# Mutating an antibody Fv against a helix-turn-helix regulator

The target is a helix-turn-helix transcriptional regulator from Bacillales, possibly a single domain of it.

Target sequence: MKNEALITARKNNGLTQEKLALKLEYSKATVSNWENGYSNPSLSDAFKVSEILNEDINVLFSDLKVQVQCTSSFLSNSEAI

Starting Fv: VH: EVQLVESGGGLVQPGGSLRLSCAASGFTLSSRNMHWVRQAPGKGLEWVSAILPLTGSTYYADSVKGRFTISRDNSKNTLYLQMNSLRAEDTAVYYCARGMSNYFTRSRGLDVWGQGTLVTVSS VL: DIQMTQSPSSLSASVGDRVTITCQASQDIRKYLNWYQQKPGKAPKLLIYDASKLQTGVPSRFSGSGSGTDFTFTISSLQPEDIATYYCQQSNNYPFTFGQGTKVEIK

Here is the predicted structure of the unmutated complex.
């Protein structure tokens, strides 16, 4: 199943798959596989993609929603330092 | 208390270079998206650049791309703007600003600003 | 790049008047629109984010609304301390962009 939210967010940022992959230090094929549903990013990579595309992680990667809520509490606490 | 203090502005000739500094206190600079915004005398605000906390990815306005470099030194809690090949139209007050969003949330408003530092590019 | 167009460029109003400023985006920015106040010689101050959410410490006479491409900023009852220039700014996509500003004066 294609990840249409990821494809749309990338295009709205004016990025090709190759340019997004370069920002992540990955191959174009990795980004293509994420977009086509052949693989899912790790939680760490999902955070990086969400930051680069300026979009909420649960919008881009809806199947990670429960994990992001738990991680969200941890990251918020570290900001206080 | 959260503060941002810019420094390094001054008078420079066209084609010259200048490095601006922004010292952050009251928060960890690398935990937030950080921005430079400029304002030419008597003119409006123009967004210049950003650096993102997690990836270190950088973004630039088209007007400065290839000439300006945003960077940070996390050990000094300081943001920088290296400005090369300066032009008269780069004359402005330069503000550093902090994004209100943390790592995993998208960028929103700029909630903390410094008082600015003046850069004048004149023959 | 997303262009932001503010209207009007300047206005004069009396104390107690309702003041309305509009901001139009050249493309859909959903709700990711911020409003700033800048008094002469000072840095900008964030008033509103996500189109309608009031920043902490901002008086309730300030409000914002809109989504998509058309946004409105309102001062329900203008006060003397509200003399400033107001800017909208989109944070939907990099590069972020500001409107041209609206200068608000008291008659």
């Amino acid at each position: 199943m294609k990840n249409e939210a990821l494809i749309t967010a990338r295009k709205n940022n004016g990025l090709t798959q190759e340019k997004l992959a370069l920002k992540l230090e990955y191959s174009k094929a990795t980004v293509s596989n994420w977009e086509n549903g052949y693989s899912n990013p790790s939680l760490s990579d999902a955070f990086k993609v969400s930051e680069i595309l300026n979009e909420d992680i649960n919008v881009l990667f809806s199947d990670l929603k429960v994990q992001v809520q738990c991680t969200s509490s941890f990251l918020s606490n570290s900001e206080a330092i | 208390e959260v503060q941002l203090v810019e420094s390094g502005g001054g008078l420079v000739q066209p084609g010259g270079s200048l490095r601006l500094s922004c010292a952050a206190s009251g928060f960890t600079l690398s935990s937030r998206n950080m921005h430079w915004v400029r304002q030419a005398p008597g003119k409006g605000l123009e967004w210049v650049s950003a650096i993102l906390p997690l990836t270190g990815s950088t973004y630039y306005a088209d007007s400065v791309k290839g000439r300006f470099t945003i960077s940070r030194d996390n050990s000094k809690n300081t943001l920088y703007l290296q400005m090369n090949s300066l032009r008269a139209e780069d004359t402005a007050v330069y503000y550093c600003a902090r994004g209100m969003s943390n790592y995993f949330t998208r960028s929103r408003g700029l909630d903390v600003w410094g008082q600015g530092t003046l850069v004048t590019v004149s023959s | 790049d997303i262009q932001m167009t503010q209207s009007p460029s300047s206005l004069s109003a009396s104390v107690g008047d309702r003041v309305t400023i509009t901001c139009q985006a050249s493309q859909d920015i959903r709700k990711y629109l911020n409003w700033y106040q800048q008094k002469p010689g000072k840095a900008p101050k964030l008033l509103i984010y996500d189109a309608s959410k009031l920043q902490t410490g901002v008086p309730s006479r300030f409000s914002g609304s809109g989504s998509g491409t058309d946004f409105t900023f309102t001062i329900s009852s203008l006060q003397p301390e509200d003399i400033a220039t107001y800017y909208c700014q989109q944070s939907n996509n990099y590069p972020f962009t500001f409107g041209q500003g609206t200068k608000v004066e008291i008659k």

The site includes the target's helical residues F47, K48, E51 and I52 and the loop from N54 to D56. Binder residues are marked VH or VL and numbered sequentially along each chain; unmarked residues are the target's.

All structures and outcomes here are predictions, with no binding measurements behind them. Each round is compared with the reference, the best design so far.

## Round 1: VH S to V at position 31, L to S at position 52

Problem: What follows from a greasier CDR-H1 residue and a smaller CDR-H2 residue?

Solution: Predicted affinity decreases, and the pair is dropped. VH S31 only grazed E79, while VH L52 rested against E51. The mutant cannot be placed reliably, so its contacts offer no explanation.

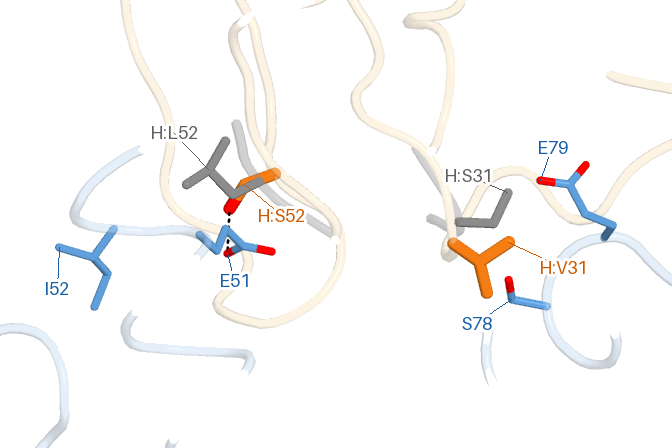
VH S to V at position 31 and L to S at position 52 near E51, I52, S78 and E79, with old side chains gray, new ones orange and target residues blue. Dashes in these pictures mark polar contacts in a single prediction; the text goes by what most predictions agree on, which may be fewer bonds.

## Round 2: VH T to L at position 28, L to H at position 52, R to L at position 106

Problem: How does changing all three VH CDRs play out?

Solution: The design scores below the reference and is discarded. VH T28 brushed I81, VH L52 met E51, and VH R106 lay along N54 and E55, hydrogen-bonding to the N54 backbone. Leucine's side chain cannot make that bond, but with no dependable pose the cause stays open.

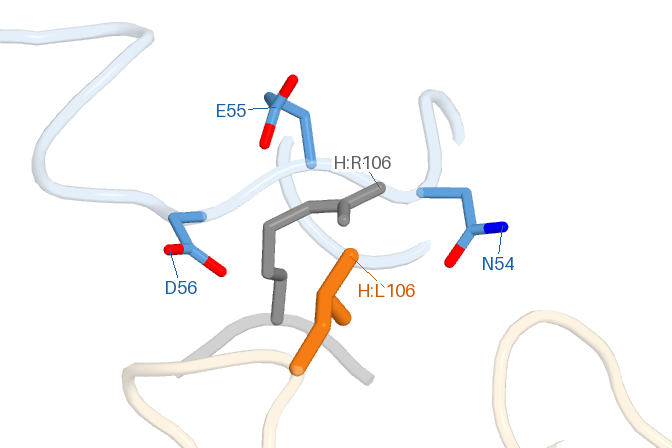
VH R to L at position 106, beside N54, E55 and D56.

## Round 3: VH S to R at position 107

Problem: What does another positive charge in CDR-H3 do?

Solution: Predicted affinity is about the same, so serine stays. Its backbone hydrogen-bonded to N54; arginine bonds to the N54 backbone and forms a salt bridge with E55. However, the pose shifts and hydrogen bonds to K23 and N12 disappear, perhaps cancelling the gains.

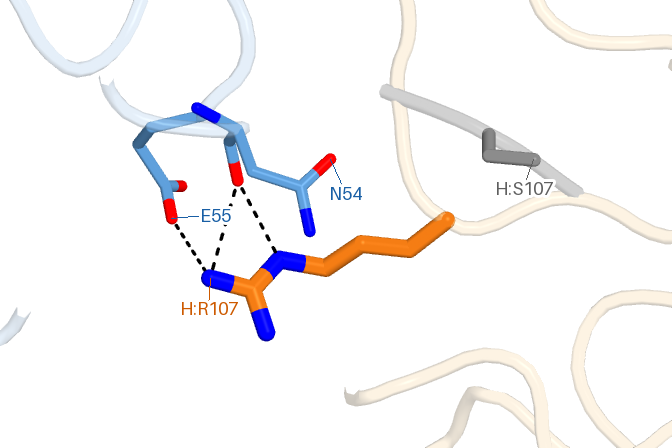
VH S to R at position 107 near N54 and E55, with the old binder laid onto the new pose.

## Round 4: VH T to Y at position 28

Problem: Does an aromatic ring in CDR-H1 matter?

Solution: The mutant scores level with the reference and is not kept. Threonine hardly reached I81, and tyrosine finds no consistent partner, suggesting a peripheral position.

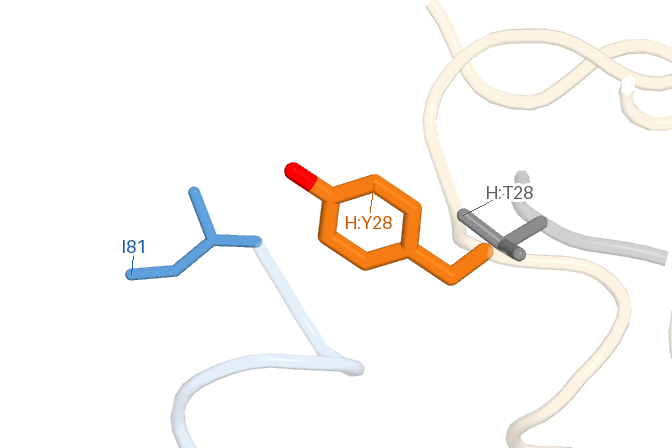
VH T to Y at position 28, with I81.

## Round 5: VH L to I at position 54, VH R to N at position 108, VL Y to R at position 32

Problem: How do mutations across CDR-H2, CDR-H3 and CDR-L1 combine?

Solution: The trio is computed to be favorable and becomes the reference. VH I54 keeps leucine's contacts with F47, K48 and E51 and adds packing against E51. VH N108 hydrogen-bonds to N54, where arginine had no lasting contact. VL Y32 only skimmed E55, whereas VL R32 forms a salt bridge with it and bonds to the N54 backbone.

Matching this polar, acidic loop plausibly outweighs lost contacts, including the bridge from VH R32 to E79, though no mutation can be credited alone.

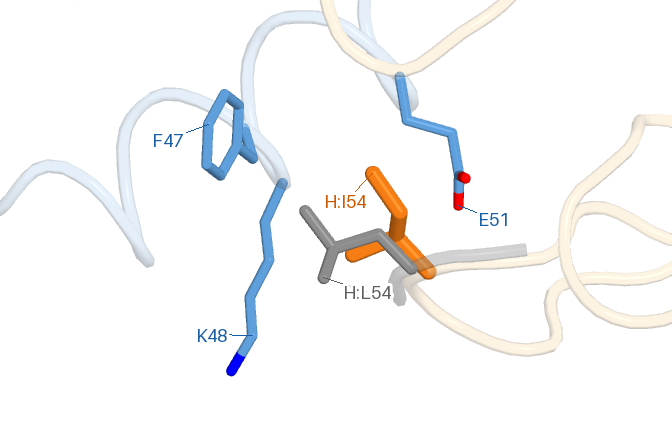
VH L to I at position 54, beside F47, K48 and E51.

## Round 6: VH T to A at position 105, R to N at position 106

Problem: What happens when two CDR-H3 side chains are shortened?

Solution: The design is predicted to bind worse and is set aside. VH T105 scarcely touched D56, and alanine has no stable contact. VH R106 hydrogen-bonded to S50 and D56 and packed along E51, N54 and E55; asparagine merely brushes the loop. VH F104 also loses contacts. Arginine's reach and charge are the likelier loss.

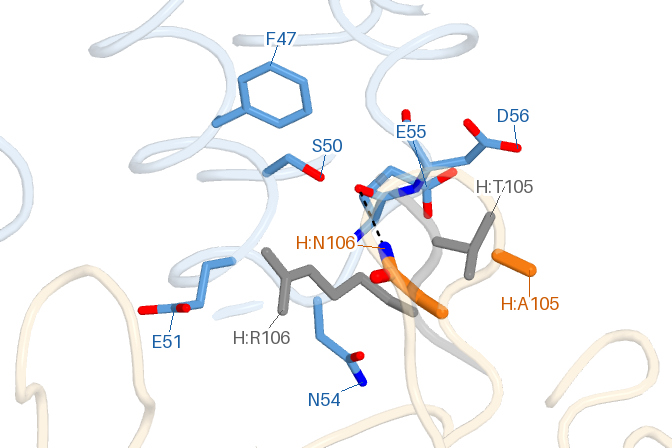
VH R to N at position 106 and T to A at position 105, with F47, S50, E51, N54, E55 and D56.

## Round 7: VH F to Y at position 104

Problem: What is the effect of a hydroxyl on this CDR-H3 ring?

Solution: Predicted affinity is essentially unchanged, and phenylalanine remains. Tyrosine keeps the packing against F47, I57 and V68 and the backbone bond to I57. It lets go of S72 and L75, apparently at little cost.

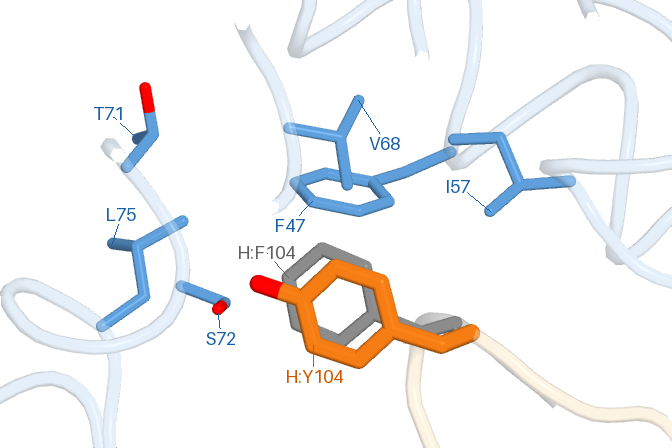
VH F to Y at position 104, among F47, I57, V68, T71, S72 and L75.

## Round 8: VH S to W at position 31, L to I at position 52, G to L at position 56

Problem: How do two larger residues and a leucine isomer fare?

Solution: Predicted affinity is far lower, and the set is rejected. VH S31 had no regular partner, VH L52 packed against E51, and VH G56 grazed it. No reliable pose emerges. Crowding or lost glycine flexibility could distort CDR-H2, but that is conjecture.

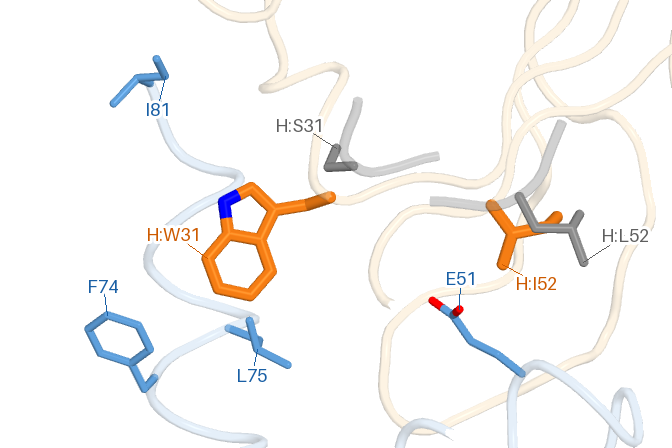
VH S to W at position 31 and L to I at position 52, with E51, F74, L75 and I81.

## Round 9: VH T to R at position 105

Problem: What does arginine do at this CDR-H3 position?

Solution: The mutation is computed to be neutral and is left out. Like threonine, arginine only brushes D56, forming no salt bridge despite the opposite charge. VH F104 loses its backbone bond to I57 without evident penalty.

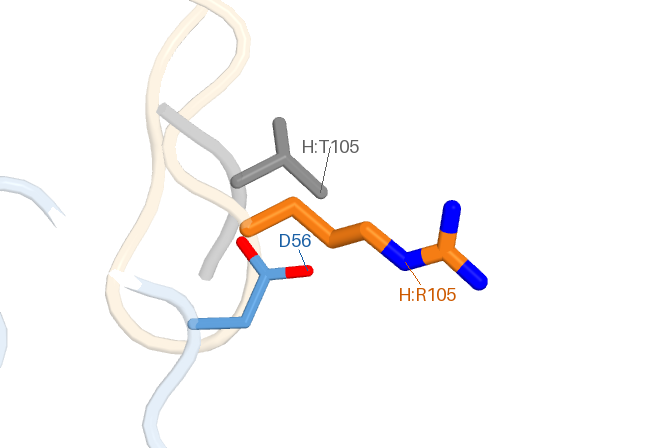
VH T to R at position 105, next to D56.

## Round 10: VH T to Y at position 28, F to L at position 104

Problem: What if CDR-H1 gains a ring while CDR-H3 gives one up?

Solution: The design scores about even with the reference, which stands. VH Y28 now lies against S78 and E79, while VH L104 keeps only V68 of phenylalanine's partners. Either the changes offset each other or the ring at VH position 104 matters less than its contacts suggest.

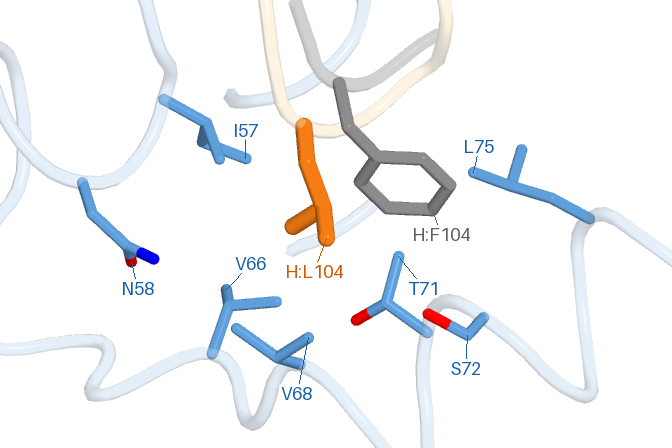
VH F to L at position 104, with I57, N58, V66, V68, T71, S72 and L75.

## Round 11: VH P to A at position 53, S to L at position 57

Problem: How does CDR-H2 respond to losing a proline and gaining a leucine?

Solution: Predicted affinity increases, and both mutations carry forward. Proline barely met E51; alanine, which has the backbone NH that proline lacks, hydrogen-bonds to it. VH S57 had no steady partner, but leucine packs against K23 and I52, probably covering their nonpolar carbons. Either or both may be responsible.

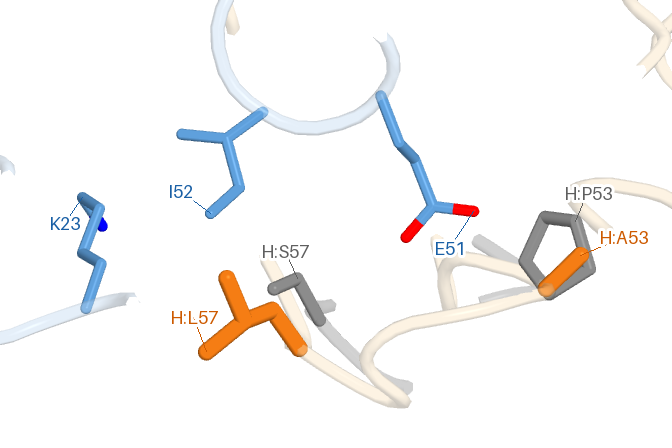
VH S to L at position 57 and P to A at position 53, with K23, E51 and I52.

## Round 12: VH Y to L at position 103

Problem: What comes of an aliphatic replacement for this CDR-H3 tyrosine?

Solution: The mutant is predicted to bind better and becomes the reference. Tyrosine touched F47 and L75, while leucine touches only F47. A smaller, wholly nonpolar side chain may fit F47 more comfortably, though the contacts alone do not explain the gain.

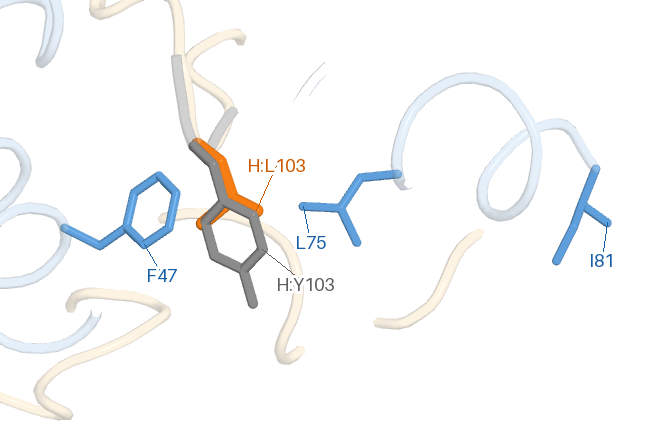
VH Y to L at position 103, with F47, L75 and I81.

## Round 13: VH N to T at position 33, G to E at position 99

Problem: What do a threonine in CDR-H1 and an acid in CDR-H3 bring?

Solution: Predicted affinity is higher, and both are kept. VH T33 grazes E51 as asparagine did, and VH E99, like glycine, has no steady target contact. Elsewhere, VH I54 packs against K48 and VL R32 against N54, while side-chain hydrogen bonds to K23 and S50 vanish. The benefit may be indirect, through loop shape.

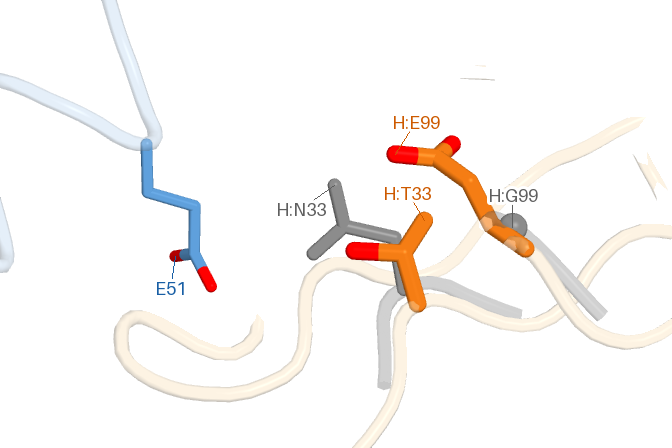
VH N to T at position 33 and G to E at position 99, with E51.

## Round 14: VH T to L at position 105

Problem: How does a hydrophobic residue fare here in CDR-H3?

Solution: Predicted affinity holds steady, so threonine stays. Leucine also just skims D56, although VH R106 gains packing there. With arginine likewise neutral, this side chain seems to contribute little.

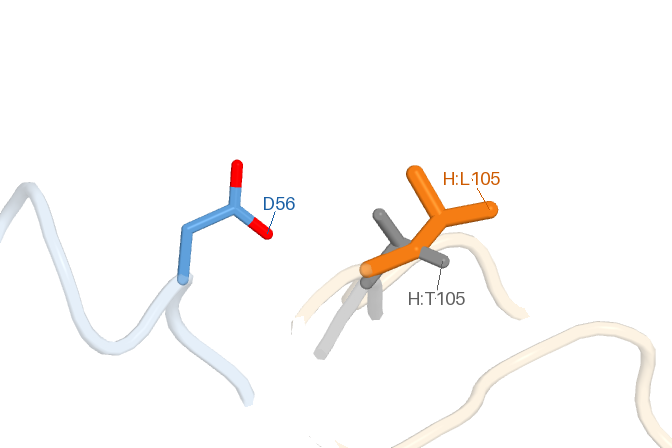
VH T to L at position 105, next to D56.

## Round 15: VH L to S at position 52, Y to F at position 59

Problem: What results from moving a hydroxyl between CDR-H2 positions?

Solution: The pair is computed to be unfavorable and is not adopted. Serine still contacts E51, presumably covering less of it than leucine, and phenylalanine loses tyrosine's faint touch on K23. Every design replacing VH L52 scores below its reference, but none changes it alone.

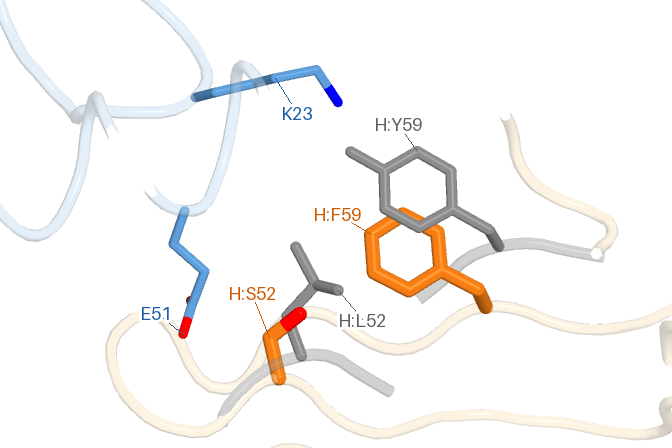
VH L to S at position 52 and Y to F at position 59, with K23 and E51.

## The final design

The best design comes from round 13 and includes the mutations of rounds 5, 11 and 12. It is predicted to bind far better than the start, with a confidently modelled interface.

Final Fv: VH: EVQLVESGGGLVQPGGSLRLSCAASGFTLSSRTMHWVRQAPGKGLEWVSAILAITGLTYYADSVKGRFTISRDNSKNTLYLQMNSLRAEDTAVYYCAREMSNLFTRSNGLDVWGQGTLVTVSS VL: DIQMTQSPSSLSASVGDRVTITCQASQDIRKRLNWYQQKPGKAPKLLIYDASKLQTGVPSRFSGSGSGTDFTFTISSLQPEDIATYYCQQSNNYPFTFGQGTKVEIK

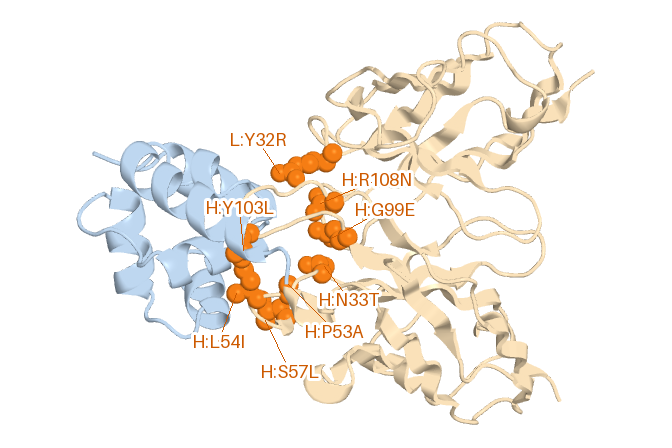
The final complex, with the target pale blue, the binder pale orange and side chains that differ from the start as orange spheres.

## What this target wants

On the helical face, the predictions favor nonpolar packing: VH I54, L103 and F104 against F47, VH L57 against K23 and I52, and VH L52 against E51. The target's E51 also takes hydrogen bonds from the backbone of VH A53, I54 and T55, and from that threonine's hydroxyl.

At the loop, they favor polar and positive partners: VL R30 and R32 for E55, VH N108 and the VL S91 backbone for N54, and the long VH R106 lying across both. VH T33 and E99 are worth keeping together, although their role is unclear.

The predictions argue for caution in replacing VH L52 or R106, or adding bulk at VH positions 31 and 56, though all were tested only in combinations. Mutations at VH positions 28 and 105 bring no computed gain, and extra charge at VH position 107 shifts the pose without raising predicted affinity.